# Worked Problems in Binding a GYD Domain with an Antibody Fv

The target is a GYD domain-containing protein from an unclassified Tardiphaga.

Target: MLPAFNEQLAIQAKLNMLLGAEAYDALFLGFECGVIFEDVVHVYVPSADAAIAISIAYPKQVAQAVAGVMKLPISDVHVLPRNYSDV

Starting antibody Fv, heavy chain (HC) and light chain (LC), each numbered sequentially as shown: VH: QVQLQESGPGLVKPSETLSLTCTVSGYSIGSADVWGWIRQPPGKGLEWIGSIISKVVKDYNPSLKTRVTISVDTSKNQFSLKLSSVTAADTAVYYCARIAYVAIDGFRYKLLAIDIWGQGTMVTVSS VL: QSALTQPPSASGSPGQSVTISCTGTSSNIGGYDSVSWYQQHPGKAPKLMIYEVSKRPSGVPDRFSGSKSGNTASLTVSGLQAEDEADYYCSSWAGGLRTVFGGGTKLTVL

Backbone model:
């Protein structure tokens, strides 16, 4: 399952509400929700350091935002840097 | 070798703001580092005050949350603690700290322990 | 009012073993394998002795060992020596950026 454009915007808006603008702008600019498979969601963020910070501080909030918009159970979140396939 | 050193006034009047700075040497503060503040009242135990990652992502001890601000200044390689509206109960040794973490499985992380402690600084709240 | 409960004191004679308990909840010790133990001599900063329940940092002797069962972690000091007389604190990760401490145990070497 891959979120549609309006679902991407809804997930981003929900994350902004849950975390507040300062944290969202620091970590989630360029955020994109990827595929959902077997209750695991892949999400993409601007940098490796942002991915680490989110994985430590906000894994539950990302799961909550995605699950709430997509109406799907989310048991785990994989946070990846946007250029994860490159150097 | 990484070293942490607290600095700030040792005496603060009741109702004022306690302000401390931790200077990091031997290491440049990065956006994925976890820094924290811990305190210890005289003759009592250790109490976690709060932690910060990515310069803006913070969490605080719920008992102190309304009075605490932690910040990072990467240009000075420092992080700081402000505790507002202090009383005698805030008299303590204050430690700055680095919190180590590890990846569990490539996608999930956990905090491990405080691997580096500052020397500690005594702050007395007295009228 | 510490989040983790430790006995306030423990004692043993030189060469004996002493075990210090640390009891939390499923939201900290029981939910994660991220318990640490700190030794503190008077007037000094705490020193990390055990992390990740049972691992020792470099330079910590193997007579210090840690374990966990359910919501209770334990620190065992075997071959007790005079310099082991100190305060000992347990700590646990509690999810996110949160860390909790025990109230501390004064270990006396008799």

Every structure and every ranking here comes from computer modelling; nothing was measured in a laboratory.

## CDR-H3 and its neighbours

Variant 1. The parent is the starting design. How does HC Ile53Tyr/Arg108Trp/Leu111Met, with one replacement in CDR-H2 and two in CDR-H3, compare with it?

Result: It scores far below the parent, which stays. In the parent, Ile53 packs against target Ala53, Arg108 lies near target Asp76 and Leu111 brushes target Ile56. The variant has no reliable modelled placement, so its new contacts can't be read. One plausible factor is that Trp108 gives up a positive charge near an acidic residue.

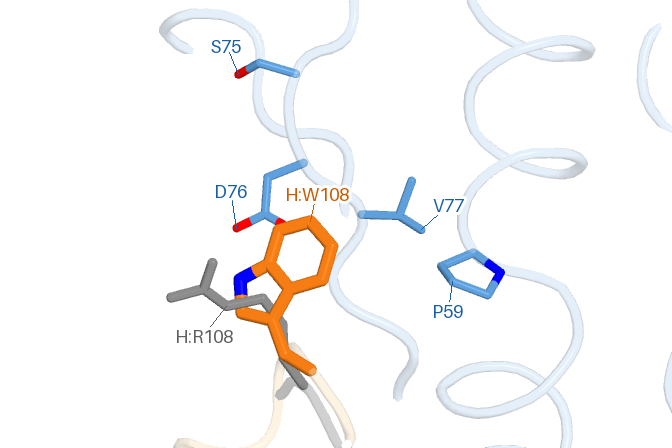
HC Arg108Trp laid onto the earlier design's pose, with the old side chain gray, the new one orange and target Pro59, Ser75, Asp76 and Val77 blue. The close-ups each come from a single predicted structure, whose polar contacts are dashed; the text follows the consensus of the predictions, so the two can differ.

Variant 2. What happens when three neighbours in CDR-H3 change together, as HC Phe107Leu/Arg108Tyr/Tyr109Arg?

Result: Again the score is far below, and the parent is kept. Phe107 had packed on target His78 and Leu80, and Tyr109 on target Ile52, Ser55 and Ile56. The model finds no dependable pose for the replacements. Arg109 would bring charge to a largely nonpolar patch, a likely but unproven cost.

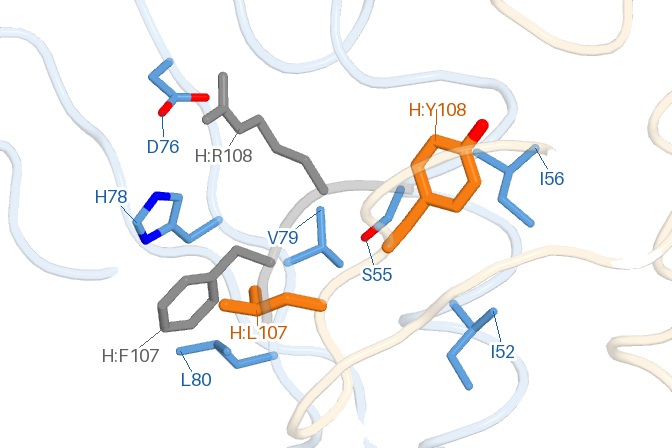
HC Phe107Leu and Arg108Tyr, with target Ile52, Ser55, Ile56, Asp76, His78, Val79 and Leu80.

Variant 3. How does the parent compare with HC Phe107Leu/Leu111Tyr plus LC Leu97Lys, which adds a CDR-L3 replacement to two in CDR-H3?

Result: Far below, so nothing is carried forward. Leu97 of the light chain lightly touches target Ile56 and Ala57, while HC Leu111 also reaches Ile56. With the variant's placement uncertain, the three effects can't be separated. A charged lysine beside these nonpolar residues may be unfavorable.

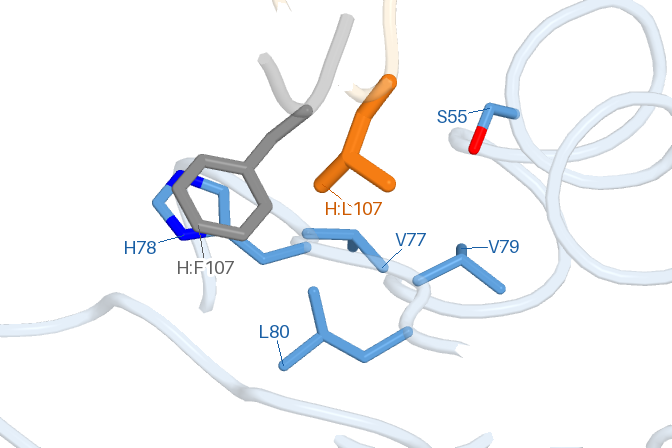
HC Phe107Leu, with target Ser55, Val77, His78, Val79 and Leu80.

Variant 4. HC Ser31Phe/Phe107Leu/Arg108Phe pairs a CDR-H1 replacement with two in CDR-H3. Does it score above or below the parent?

Result: Below, though less severely than the variants so far; the parent stands. This time the interface can be read. Ser31 had hydrogen-bonded to target Asp49; Phe31 instead packs on Asp49 and target Leu27, and neighbouring HC Ala32 loses its contact with Asp49. Leu107 still packs on His78 and Leu80, and Phe108 still only grazes Asp76. The lost hydrogen bond to an acidic residue is a reasonable suspect, but not an isolated one.

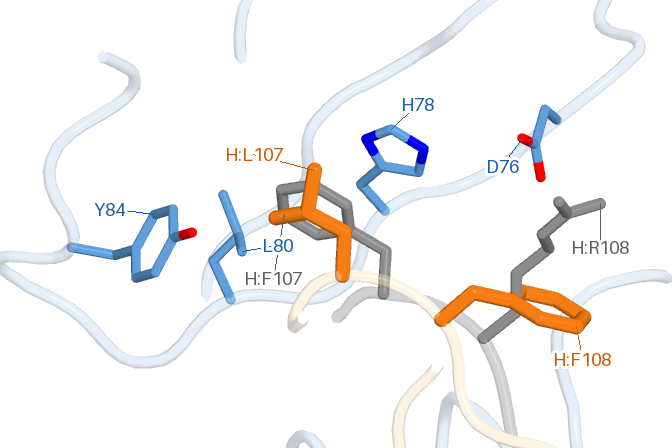
HC Phe107Leu and Arg108Phe, with target Asp76, His78, Leu80 and Tyr84.

## CDR-H2 and the helix face

Variant 5. What is the effect of HC Val57Ser in CDR-H2 combined with Tyr101Phe/Tyr109Gln in CDR-H3?

Result: The variant falls far below the parent and is dropped. Val57 packs on target Leu27 and Tyr58, Tyr101 on Ile52 and Ile56, and Tyr109 on those two isoleucines and Ser55. No trustworthy pose shows what replaces these contacts. Ser57 and Gln109 are both more polar than what they replace, which may weaken packing on a greasy surface.

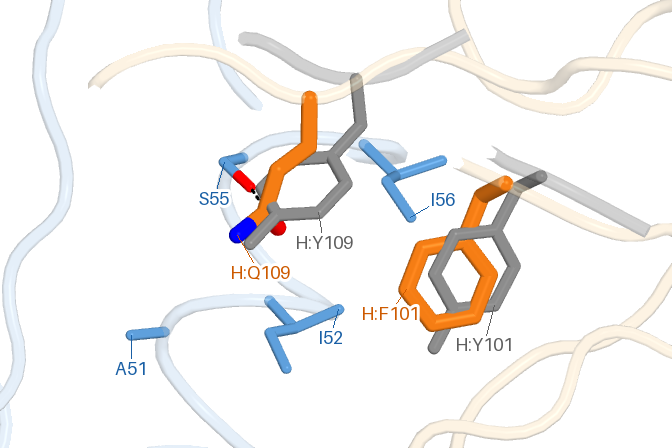
HC Tyr109Gln and Tyr101Phe, with target Ala51, Ile52, Ser55 and Ile56.

Variant 6. How does HC Ile53Pro/Arg108Lys with LC Leu97Ile fare, given that two of the three replacements keep the original charge or nonpolar character?

Result: It scores far below, leaving the parent unchanged. The modelled placement is unreliable here too. Lys108 keeps the positive charge near Asp76 and Ile97 stays nonpolar, so loss of those properties can't be the explanation. Proline restricts the backbone and could disturb CDR-H2 where Ile53 meets Ala53, but this combination doesn't test that alone.

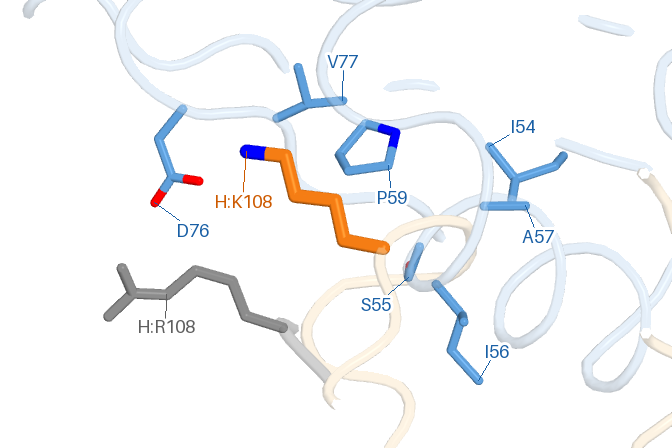
HC Arg108Lys laid onto the earlier design's pose, with target Ile54, Ser55, Ile56, Ala57, Pro59, Asp76 and Val77.

Variant 7. HC Ile53Tyr/Val57Met in CDR-H2 joins Phe107Tyr in CDR-H3. Where does it land against the parent?

Result: Far below, and the parent remains. Ile53 had met the small target Ala53, Val57 had packed on Leu27 and Tyr58, and Phe107 on His78 and Leu80. The variant's own contacts are too uncertain to describe. Larger side chains at 53 and 57 might crowd the helix face; Tyr107 can't be judged from this group.

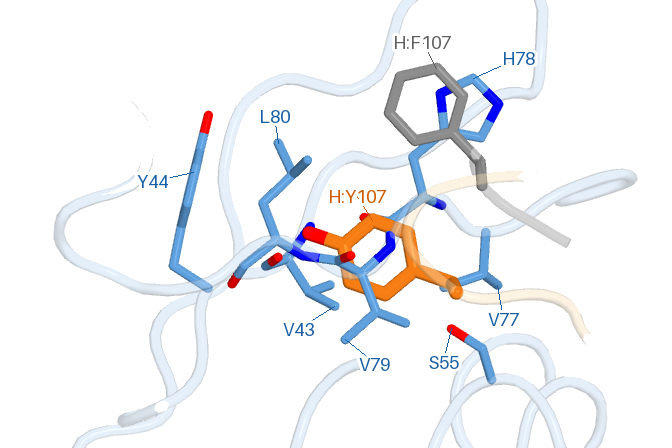
HC Phe107Tyr laid onto the earlier design's pose, with target Val43, Tyr44, Ser55, Val77, His78, Val79 and Leu80.

Variant 8. What follows from HC Ser31Tyr/Ile53Asn with LC Gly96Asn, one replacement in each of CDR-H1, CDR-H2 and CDR-L3?

Result: The score drops far below, so the parent is retained. Ser31 held a hydrogen bond to Asp49, Ile53 packed on Ala53, and light-chain Gly96 sat lightly against Ile56 and Ala57. No firm pose emerges for the variant. Asn53 would put a polar group where a nonpolar one met alanine, a possible contributor.

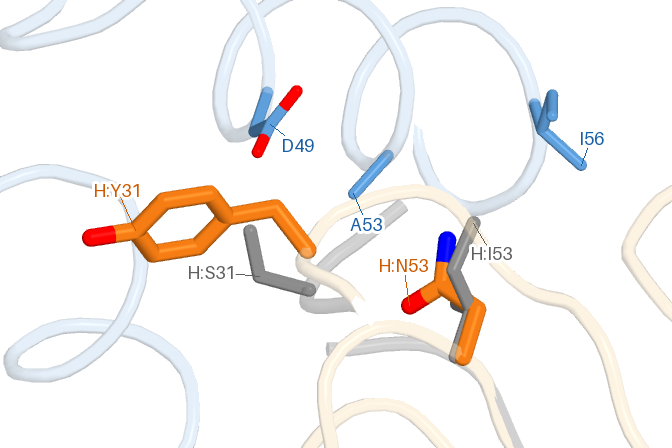
HC Ser31Tyr and Ile53Asn laid onto the earlier design's pose, with target Asp49, Ala53 and Ile56.

Variant 9. How does HC Val57Lys with LC Gly96Ala/Leu97Arg compare with the parent?

Result: Far below; the parent is still the starting design. Val57 had packed on Leu27 and Tyr58, and the two light-chain residues had touched Ile56 and Ala57. Placement is again unclear. Two new positive charges near mostly nonpolar target residues are a plausible burden, while Ala96 can't be blamed or cleared.

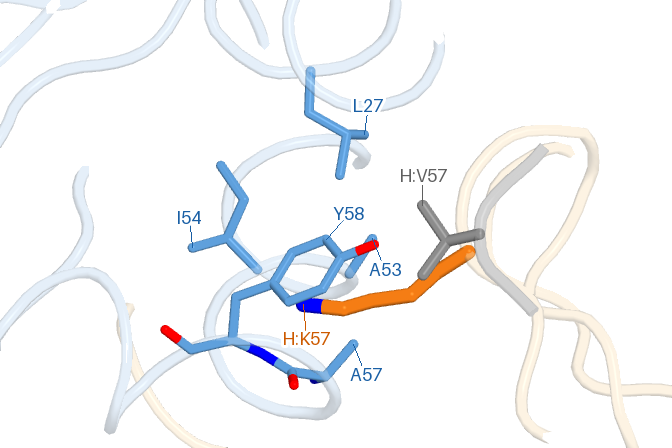
HC Val57Lys laid onto the earlier design's pose, with target Leu27, Ala53, Ile54, Ala57 and Tyr58.

## The light-chain edge and the strand contacts

Variant 10. Does HC Leu111His with LC Gly96Arg/Leu97Tyr score above or below the parent?

Result: It scores far below, and none of its replacements is kept. All three original residues make light contact around Ile56, with the light-chain pair also reaching Ala57. The model doesn't place the variant with confidence. Arg96 is much bulkier than glycine and charged, so a poor fit at this small, nonpolar edge is possible.

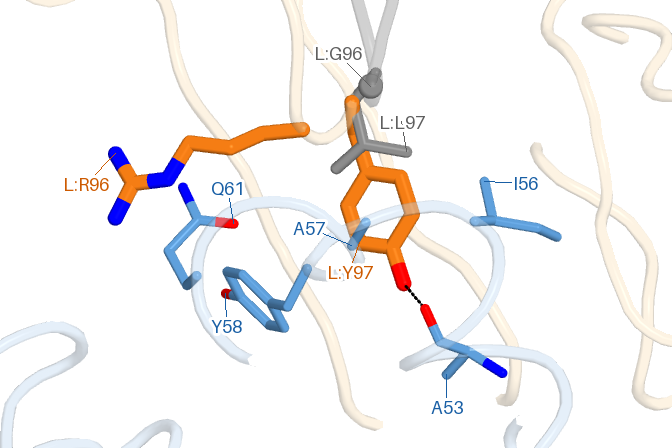
LC Leu97Tyr and Gly96Arg, with target Ala53, Ile56, Ala57, Tyr58 and Gln61.

Variant 11. What does HC Phe107Tyr/Leu112Ala in CDR-H3 do together with LC Gly96Ala in CDR-L3?

Result: It scores above the parent and becomes the new parent, carrying all three replacements. Tyr107 keeps the packing on His78 and Leu80, and its backbone now hydrogen-bonds to Ser55 and to the backbone of Val79. Ala112 has no steady target contact, as Leu112 had none, and Ala96 still only skims Ile56 and Ala57. Tyrosine retains the aromatic ring while adding polarity, which may suit a histidine-leucine patch, though the gain belongs to the group.

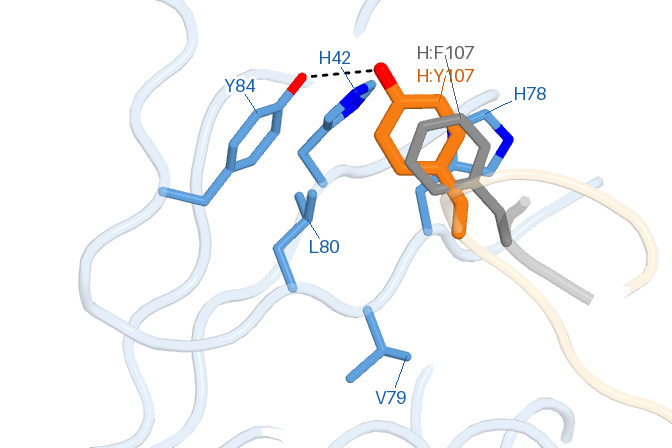
HC Phe107Tyr, with target His42, His78, Val79, Leu80 and Tyr84.

Variant 12. Starting from that new parent, how does HC Tyr101Trp/Tyr107Asp/Arg108Gly, all in CDR-H3, perform?

Result: Far below, so the parent holds. Trp101 keeps its packing on Ile52 and Ile56. Asp107 still packs on His78 and Leu80 but loses the backbone hydrogen bonds to Ser55 and Val79. Gly108 loses the parent's salt bridge with Asp76 and its packing on His78. Removing a positive charge opposite an acidic residue probably hurts, alongside the changes at 107.

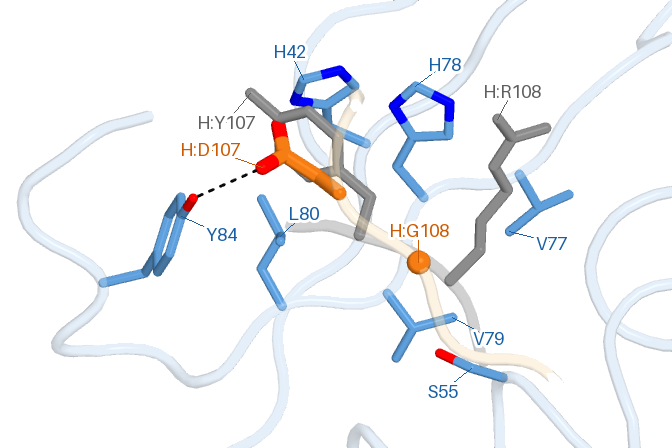
HC Tyr107Asp and Arg108Gly, with target His42, Ser55, Val77, His78, Val79, Leu80 and Tyr84.

## CDR-H1, CDR-H2 and the isoleucine patch

Variant 13. What happens with HC Ser28Thr in CDR-H1, Tyr101Ser in CDR-H3 and LC Arg98Lys in CDR-L3?

Result: The variant scores above the parent and replaces it, so all three replacements carry forward. Ser101 merely brushes Ile56, where Tyr101 had packed on Ile52 and Ile56. Positions 28 and LC 98 have no steady target contact before or after. Elsewhere, Tyr107 gains packing on target His42 but loses its backbone hydrogen bond to Ser55, and Ser31 loses packing on Asp49. These mixed contacts don't explain the improvement.

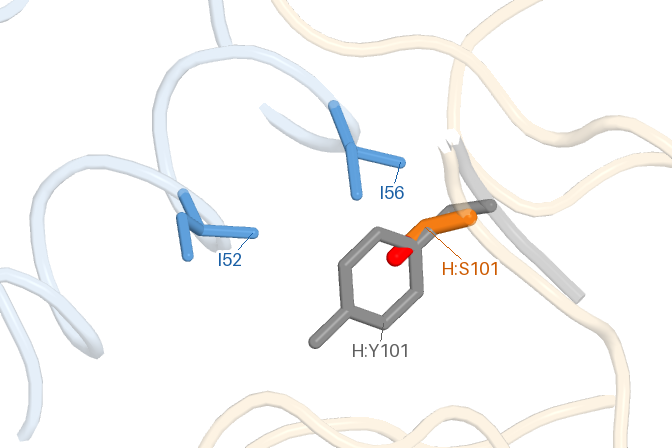
HC Tyr101Ser, with target Ile52 and Ile56.

Variant 14. How does HC Ser54Ala/Ser101Tyr with LC Ala96Gly, which restores two starting residues, compare with the current parent?

Result: It scores below, and the parent keeps Ser101 and Ala96. Tyr101 recovers its packing on Ile52 and Ile56, yet the score doesn't follow. Ala54 grazes Leu27 and Ala53 just as Ser54 did, and Gly96 touches the same residues as Ala96. More contact at 101 evidently isn't sufficient; the contacts don't show which replacement costs most.

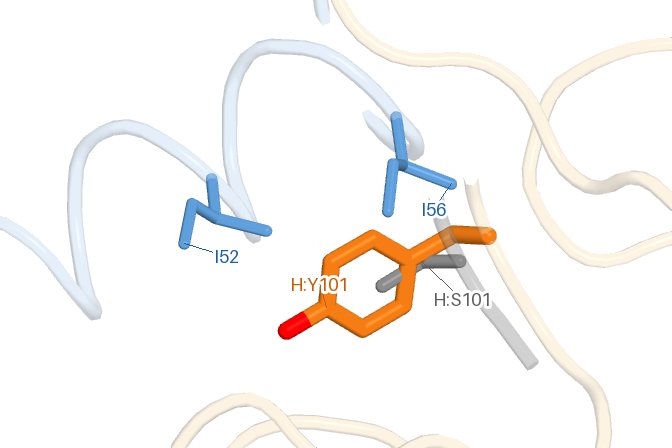
HC Ser101Tyr, with target Ile52 and Ile56.

Variant 15. Where does HC Ser31Asp in CDR-H1, with Ser54Asp/Val57Ile in CDR-H2, stand against the parent?

Result: Far below, so the parent is unchanged. Asp31 loses the hydrogen bond to Asp49, and HC Val56 loses its packing on target Glu22. Meanwhile Asp54 packs on Leu27, and Ile57 adds Ala23 to the contacts with Leu27 and Tyr58. Like charges at HC Asp31 and target Asp49 probably repel, outweighing any benefit from the extra packing.

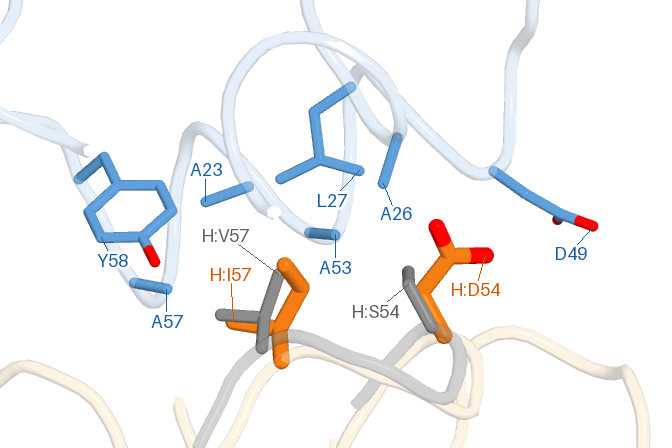
HC Val57Ile and Ser54Asp, with target Ala23, Ala26, Leu27, Asp49, Ala53, Ala57 and Tyr58.

The best design is therefore the one reached with HC Ser28Thr/Tyr101Ser and LC Arg98Lys, added to HC Phe107Tyr/Leu112Ala and LC Gly96Ala. It scores far above the start, with moderate confidence in its modelled interface.

Final antibody Fv, HC and LC: VH: QVQLQESGPGLVKPSETLSLTCTVSGYTIGSADVWGWIRQPPGKGLEWIGSIISKVVKDYNPSLKTRVTISVDTSKNQFSLKLSSVTAADTAVYYCARIASVAIDGYRYKLAAIDIWGQGTMVTVSS VL: QSALTQPPSASGSPGQSVTISCTGTSSNIGGYDSVSWYQQHPGKAPKLMIYEVSKRPSGVPDRFSGSKSGNTASLTVSGLQAEDEADYYCSSWAGALKTVFGGGTKLTVL

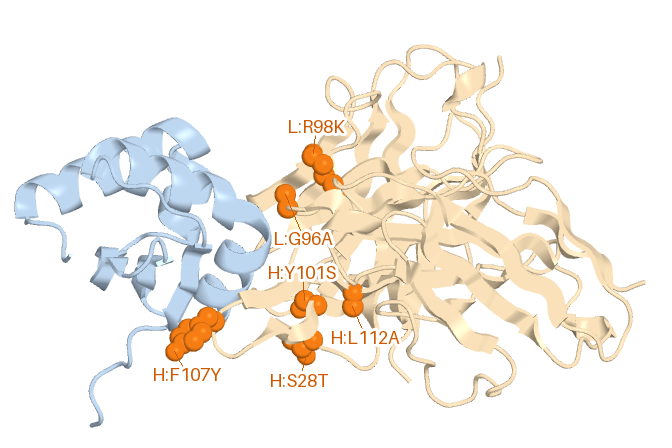
The whole final complex, with the target pale blue, the binder pale orange and the side chains that differ from the start shown as orange spheres.

## What this target wants from a binder

The predictions favor an aromatic residue at HC 107, against His42, His78 and Leu80. Tyrosine is in the best design, though it also appears in one poor combination; every group containing leucine or aspartate there scores lower. At HC 108, arginine can pair with Asp76. All its tested replacements fall in losing groups, including lysine, so positive charge alone may not suffice.

Small, polar Ser31 suits Asp49 through a hydrogen bond; bulky aromatics and aspartate there accompany losses. Along CDR-H2, the favored design keeps nonpolar Ile53 near Ala53 and Val57 against Leu27 and Tyr58. Polar, charged or larger replacements at these positions all sit in losing groups, but none is tested alone.

Around Ile52 and Ile56, the predictions favor keeping Tyr109 and Leu111, while Tyr101 appears dispensable. At the light-chain edge, small Ala96 and nonpolar Leu97 are retained; bulk or charge there is best avoided, with the caution that even Leu97Ile belongs to a losing group. Above all, added contact is no guarantee of a better prediction.